# Shaping a two-helix contact surface against an Hpt domain

Let's begin with a histidine. It sits on a helix of our target, an Hpt domain-containing protein from the Bacteroidota/Chlorobiota group, beside a proline and near several methionines. Charged residues border this largely nonpolar patch, and our 63-residue minibinder lays two helices across it. Every structure and binding effect you will meet here is a computed prediction, with nothing measured at the bench.

Here is the target: MTGNHVPGSYKYIDLNRFIHMTGNDDELKSIMLKKYIDTVARWGSDLFVAMERADFEAMRRVLHQMKPHLTMIGSEFLEKMITELHQLCHAGASEMAEIRRITTDFRDLVPDMTRELENEYEKTNG

And here is the starting binder: MTERERRKEILEAELEKEKKKLKALMKRTEAAEKRGSPEAKEIYDKADVVFDVIVAILLLLEQ

Folding the sequences together gives this model.
Amino acid sequence: MTGNHVPGSYKYIDLNRFIHMTGNDDELKSIMLKKYIDTVARWGSDLFVAMERADFEAMRRVLHQMKPHLTMIGSEFLEKMITELHQLCHAGASEMAEIRRITTDFRDLVPDMTRELENEYEKTNG
Amino acid sequence: MTERERRKEILEAELEKEKKKLKALMKRTEAAEKRGSPEAKEIYDKADVVFDVIVAILLLLEQ
Repeated sequence: MTGNHVPGSYKYIDLNRFIHMTGNDDELKSIMLKKYIDTVARWGSDLFVAMERADFEAMRRVLHQMKPHLTMIGSEFLEKMITELHQLCHAGASEMAEIRRITTDFRDLVPDMTRELENEYEKTNG
Repeated sequence: MTERERRKEILEAELEKEKKKLKALMKRTEAAEKRGSPEAKEIYDKADVVFDVIVAILLLLEQ
């Protein structure tokens, strides 16, 4: 936890940068939040499927695509998790136990990330 | 006008173009999904590209 908690703050995502950068464009904010809801679920699924196939190149491609988005909406915890996973996927099979652990942890966090994004989406539209 | 200010203006103009694209693509995706059109995925994939570009521009503007 980064110490930026206020009432209604999130545990796994950190939207301070996102909210600042989208400013008063509520339509853009709503669209991007909706995209993120779909996108985090896809990342969880794509990473897990690639891990099950031991396709570390595919995992690295997904992780690379995720990084700017996690800079925008990810907590420090999530950024560190994904950075570590990305590094482990360079080593590949020799690190499979840790790769599986972190990939499974990320998948298991998707419902929580989704709930947090949905909450912000409702605040924007509500 | 400084070089930093000129770069900011260029990035802001590009951002507005990409925002309009994303908004239009998302409307097209929704319409295609309601029709059950196989094109919905292709349009959604195009929206993903624009979404990524918007995030990149926003991060550059923060610098």

That histidine is the target's H69. The binder's second helix covers it and the nearby methionines, while the first runs past the target's D25, E27, L28 and I31. We compare each design with the best design so far, initially the starting binder.

## L22A and D48L

Introduce L22A and D48L, and what you get is a steep decline in predicted binding. On the first helix, alanine loses leucine's contact with the target's I31. On the second, a salt bridge to the target's K35 becomes simple packing. Either loss could be responsible.

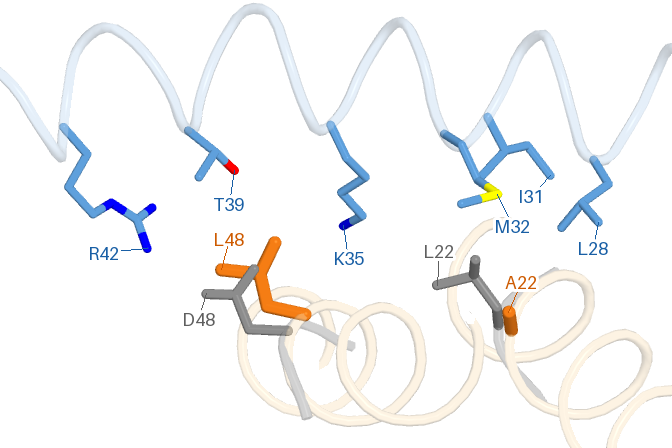
L22A and D48L near the target's I31 and K35, with old side chains gray, new ones orange and target residues blue. Only one of the repeated predictions is pictured each time, with dashes for its possible hydrogen bonds; the text follows the consensus of the predictions, so the two can differ.

## K19R

The K19R change seems to do nothing to predicted binding. Arginine still rests on the target's L28, but pairs with E27 where lysine paired with D25. One long, positive side chain apparently serves as well as another at this acidic edge.

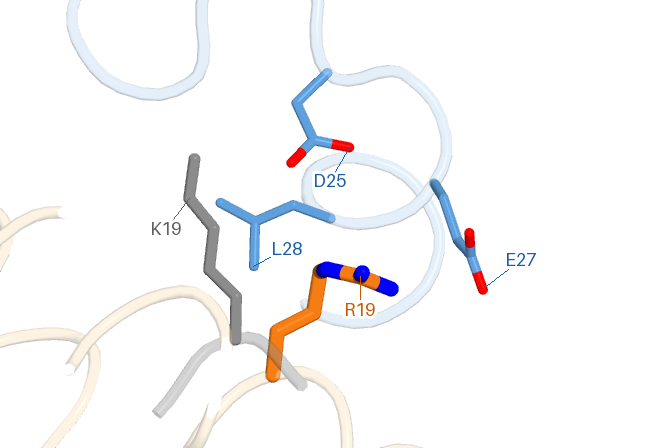
K19R beside the target's D25, E27 and L28.

## D48A

When we model D48A, the complex is essentially unaffected. The salt bridge to the target's K35 disappears and alanine hardly reaches it, so that bridge looks dispensable.

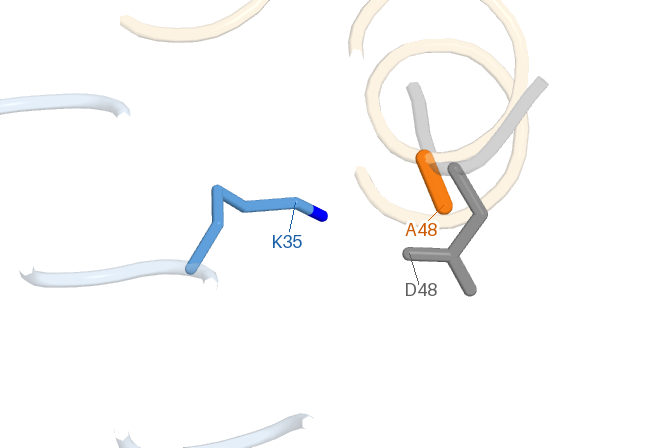
D48A beside the target's K35.

## K19R and E30M

The variant with K19R and E30M is a weaker predicted binder. Arginine keeps lysine's contacts with the target's D25 and L28, but methionine gives up the salt bridge to K34 and finds no lasting partner. Since K19R alone is neutral, suspicion falls on E30M or the combination.

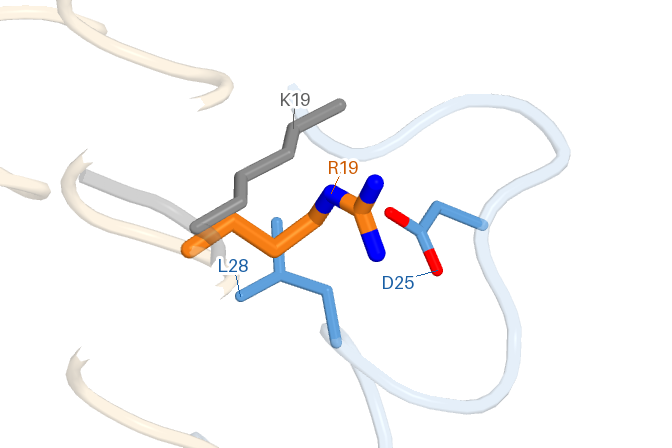
K19R with the target's D25 and L28.

## L22H

The modeled interaction made by L22H loses much of its strength. Histidine still lies against the target's I31, though the binder's neighboring K23 lets go of D25 and L28. A polar ring is probably a poor substitute for leucine on this hydrocarbon surface.

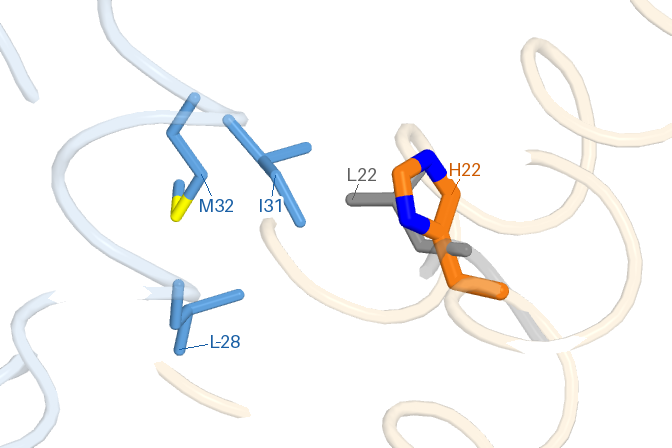
L22H among the target's L28, I31 and M32.

## D52K

Introduce D52K and you get no real shift in predicted binding. Aspartate's hydrogen bond to the target's H69 goes, and lysine only grazes the ring. Even with the charge reversed, we seem able to spare that bond.

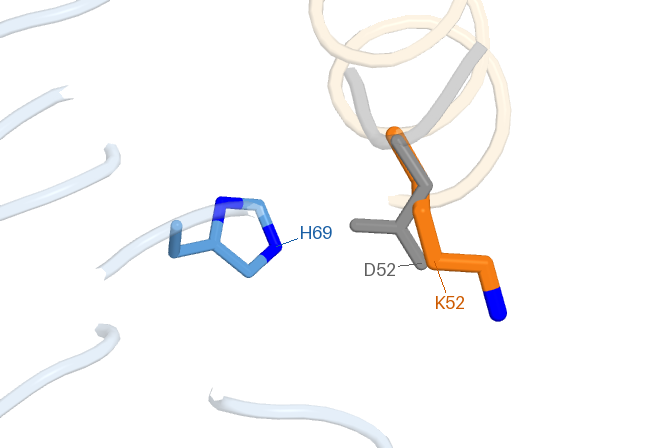
D52K beside the target's H69.

## E30W and Y44E

Together, E30W and Y44E seem to leave predicted binding where it is. Tryptophan packs against the target's K34 in place of a salt bridge. Glutamate trades tyrosine's packing and hydrogen bond for a bridge to the target's K35, uncomfortably near the negative D38. Gains and losses may cancel.

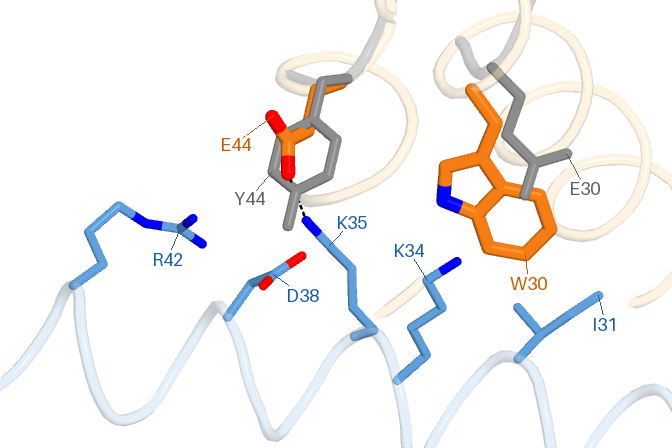
E30W and Y44E near the target's K34, K35 and D38.

## V55A

When V55A is modeled, the complex is destabilized. Valine nestles against the target's P68, H69 and M72, whereas alanine only brushes the last two. Removing two methyl groups probably leaves this spot underfilled.

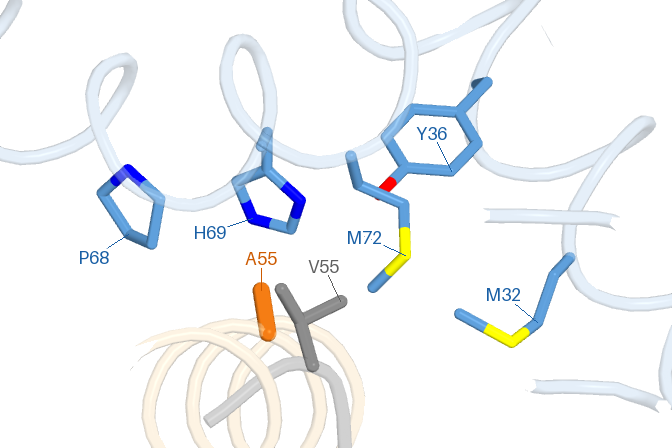
V55A facing the target's P68, H69 and M72.

## Y44M and F51V

The Y44M and F51V variant is predicted to bind about equally well. Methionine keeps just a backbone hydrogen bond with the target's K35. Valine scarcely meets the target's M32, K35 and H69, all of which phenylalanine covers, along with Y36. The contacts don't explain why so much loss costs so little.

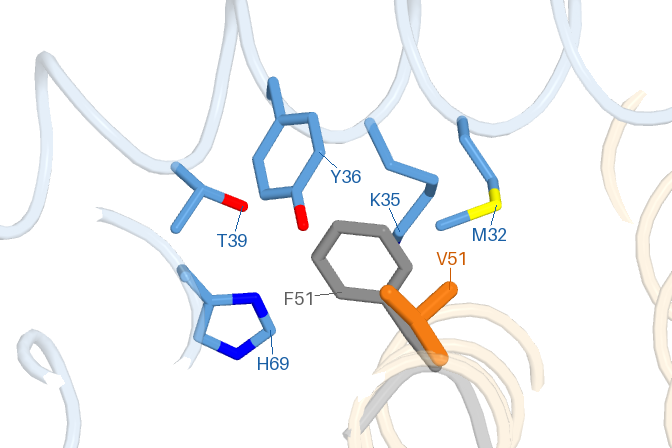
F51V among the target's M32, K35, Y36 and H69.

## V55S

The predicted interaction made by V55S loses strength sharply. Serine forms hydrogen bonds to the target's Y36 and H69, but gives up valine's packing. Those bonds likely cannot repay the lost nonpolar contact and the cost of taking a hydroxyl out of water.

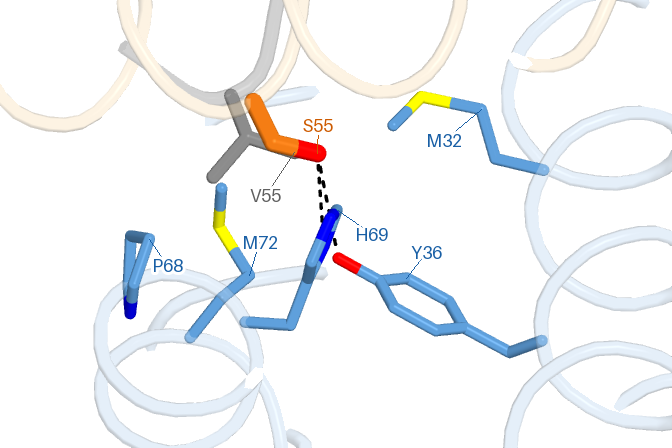
V55S facing the target's Y36, P68, H69 and M72.

## D48Y

Introduce D48Y and predicted binding declines. Tyrosine leans on the target's K35 and R42, replacing the salt bridge to K35. Remember that alanine loses the same bridge harmlessly, so the ring's bulk is the likelier problem.

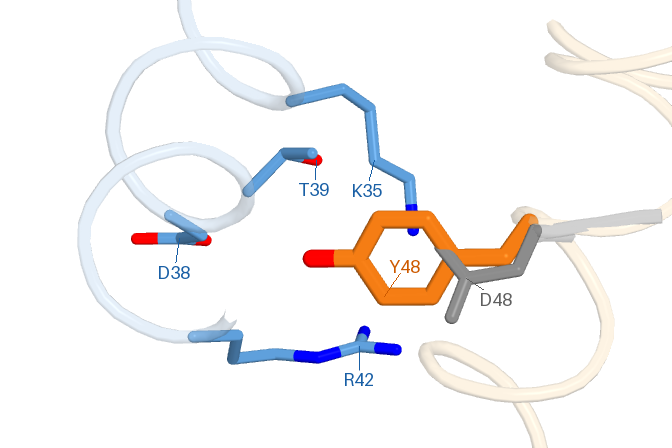
D48Y near the target's K35 and R42.

## K19F and L22D

The K19F and L22D pair seems to hurt predicted binding badly. The model cannot place the binder reliably, so we have no new contacts to read. Removing a positive charge near the target's D25 and putting an acid by its I31 are both plausible causes.

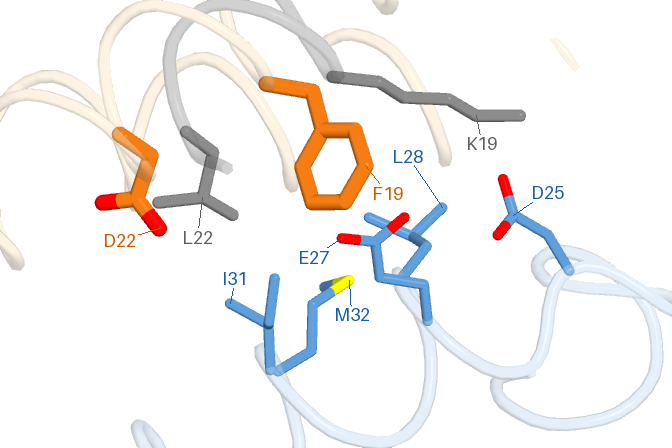
K19F and L22D with the target's D25, L28 and I31.

## L22W and E30D

When L22W and E30D are modeled, the complex is destabilized. Tryptophan reaches beyond the target's I31 to M32 and K35, while the shorter aspartate loses the bridge to K34. We cannot separate their effects, but notice that touching more residues is no guarantee of a gain.

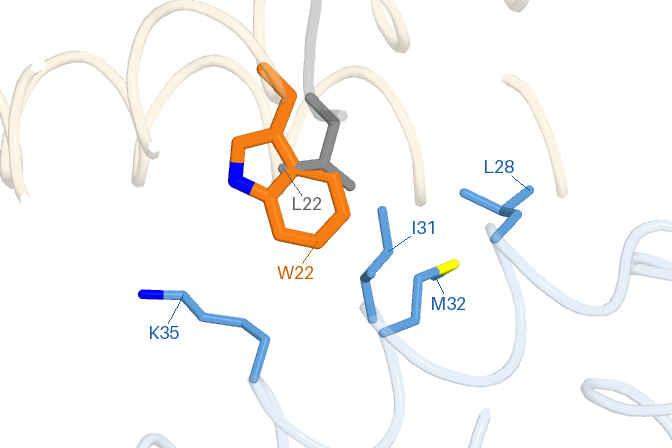
L22W against the target's I31, M32 and K35.

## A56I and E62M

The variant with A56I and E62M is a stronger predicted binder. Isoleucine reaches the target's P68, where alanine makes no sustained contact. Methionine drops glutamate's salt bridge to the target's R17 but still packs against R17 and M21. Added nonpolar surface plausibly helps, though neither mutation can claim the credit alone. This becomes the best design so far, and we carry both forward.

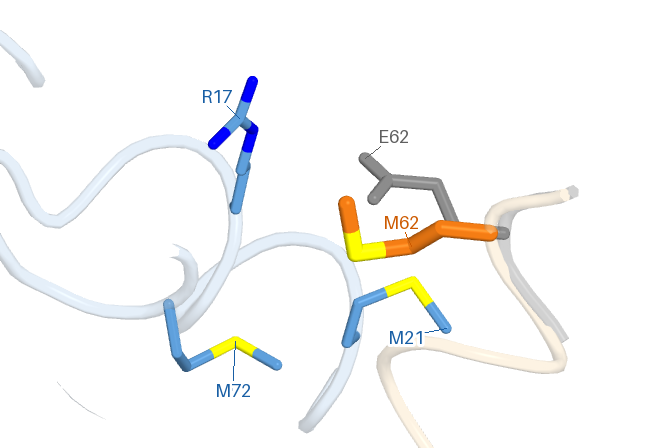
E62M beside the target's R17, M21 and M72.

## D48Q and V55Y

The modeled interaction made by D48Q with V55Y loses strength. In the best design so far, D48 bridges to both K35 and R42 of the target; glutamine keeps only a hydrogen bond to K35. Tyrosine contacts the target's P68 and M72, bonding to the P68 backbone, but loses H69. The whole binder shifts, perhaps to accommodate the ring.

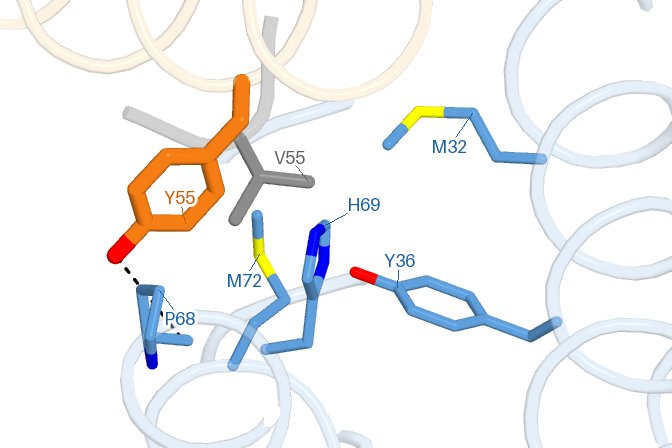
V55Y facing the target's P68, H69 and M72.

## K23H and F51H

Introduce K23H and F51H, and predicted binding falls. Histidine 23 keeps the target's I31 but loses E27, L28 and the salt bridge to D25. Histidine 51 keeps the target's K35, Y36 and H69 but loses M32. Lost reach and charge at one position, or added polarity at the other, could explain it.

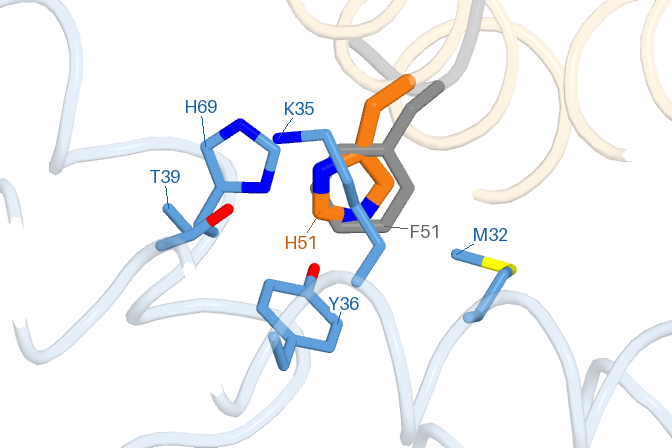
F51H among the target's M32, K35, Y36 and H69.

## Y44I

The Y44I change seems to make little difference to predicted binding. Tyrosine's packing and hydrogen bonds with the target's K35 and D38 give way to glancing contact with K35 and R42. Position 44 again looks tolerant.

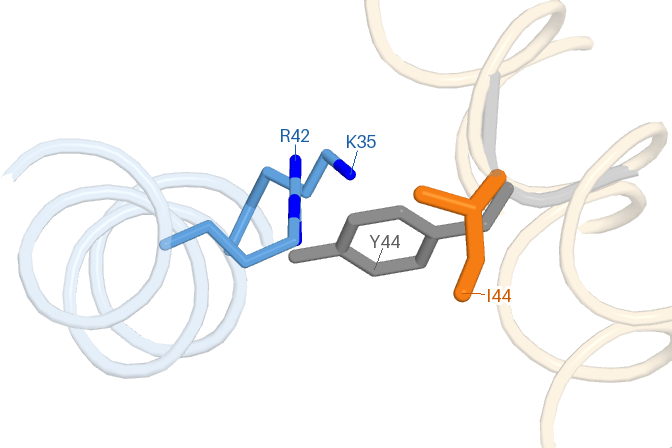
Y44I near the target's K35 and R42, with the old binder laid onto the new pose.

## L58M

When L58M is modeled, the complex is stabilized. Leucine touches the target's M21 and M72; methionine keeps both and adds M32. Its longer, flexible chain probably settles better among the three methionines. Nearby, the binder's L61 gains the target's M21, although I56 loses P68 and K19 loses its bridge to D25. We keep L58M in the best design so far.

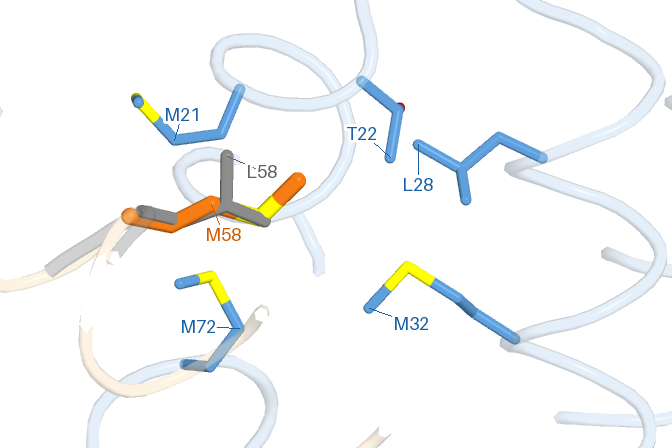
L58M among the target's M21, M32 and M72.

## V55F

The V55F variant is a much weaker predicted binder. Phenylalanine touches the same target residues as valine, P68, H69 and M72, but farther along the helix, Y44 loses the target's K35 and D48 loses R42. The ring may be too large to let the helix sit flush.

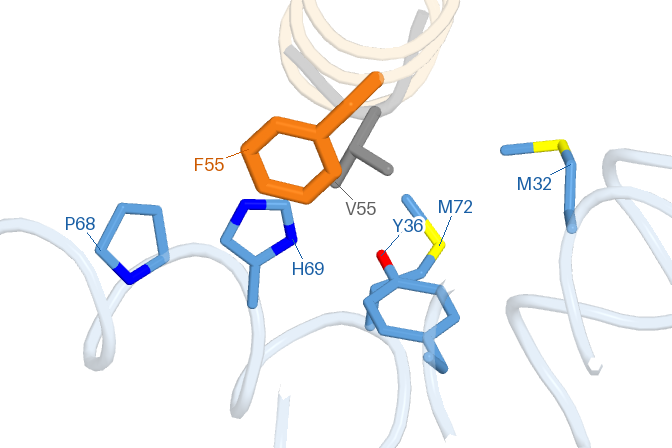
V55F facing the target's P68, H69 and M72.

## What this target wants

The best design overall carries A56I, L58M and E62M, and is predicted to bind far better than the starting binder.

Here is its sequence: MTERERRKEILEAELEKEKKKLKALMKRTEAAEKRGSPEAKEIYDKADVVFDVIVIIMLLLMQ

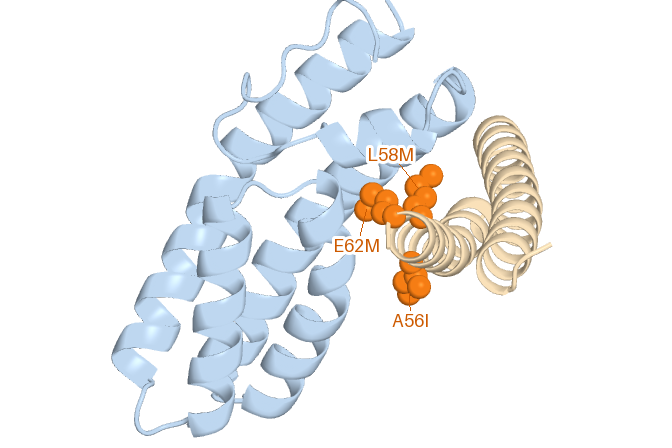
The final complex, with the target pale blue, the binder pale orange and side chains that differ from the start as orange spheres.

So what do the predictions favor? Chiefly, well-fitted nonpolar side chains on the second helix. Binder position 55 wants something compact like valine against the target's P68, H69 and M72; the smaller, polar and aromatic replacements all fare worse. Position 58 prefers methionine to leucine among the target's methionines, and isoleucine at 56 with methionine at 62 is favored as a pair. The binder's F51, I54, L59 and L61 complete this surface, though we never vary the last three.

On the first helix, the predictions favor keeping L22 against the target's I31, since every design that replaces it loses ground. Long, positive side chains at 19 and 23 look suited to the target's acidic D25 and E27, with the evidence at 23 less certain.

The polar contacts at binder positions 44, 48 and 52 appear negotiable. The things to avoid are a bulky ring at 48 or 55, and giving up snug nonpolar packing at 22 or 55 for a polar side chain.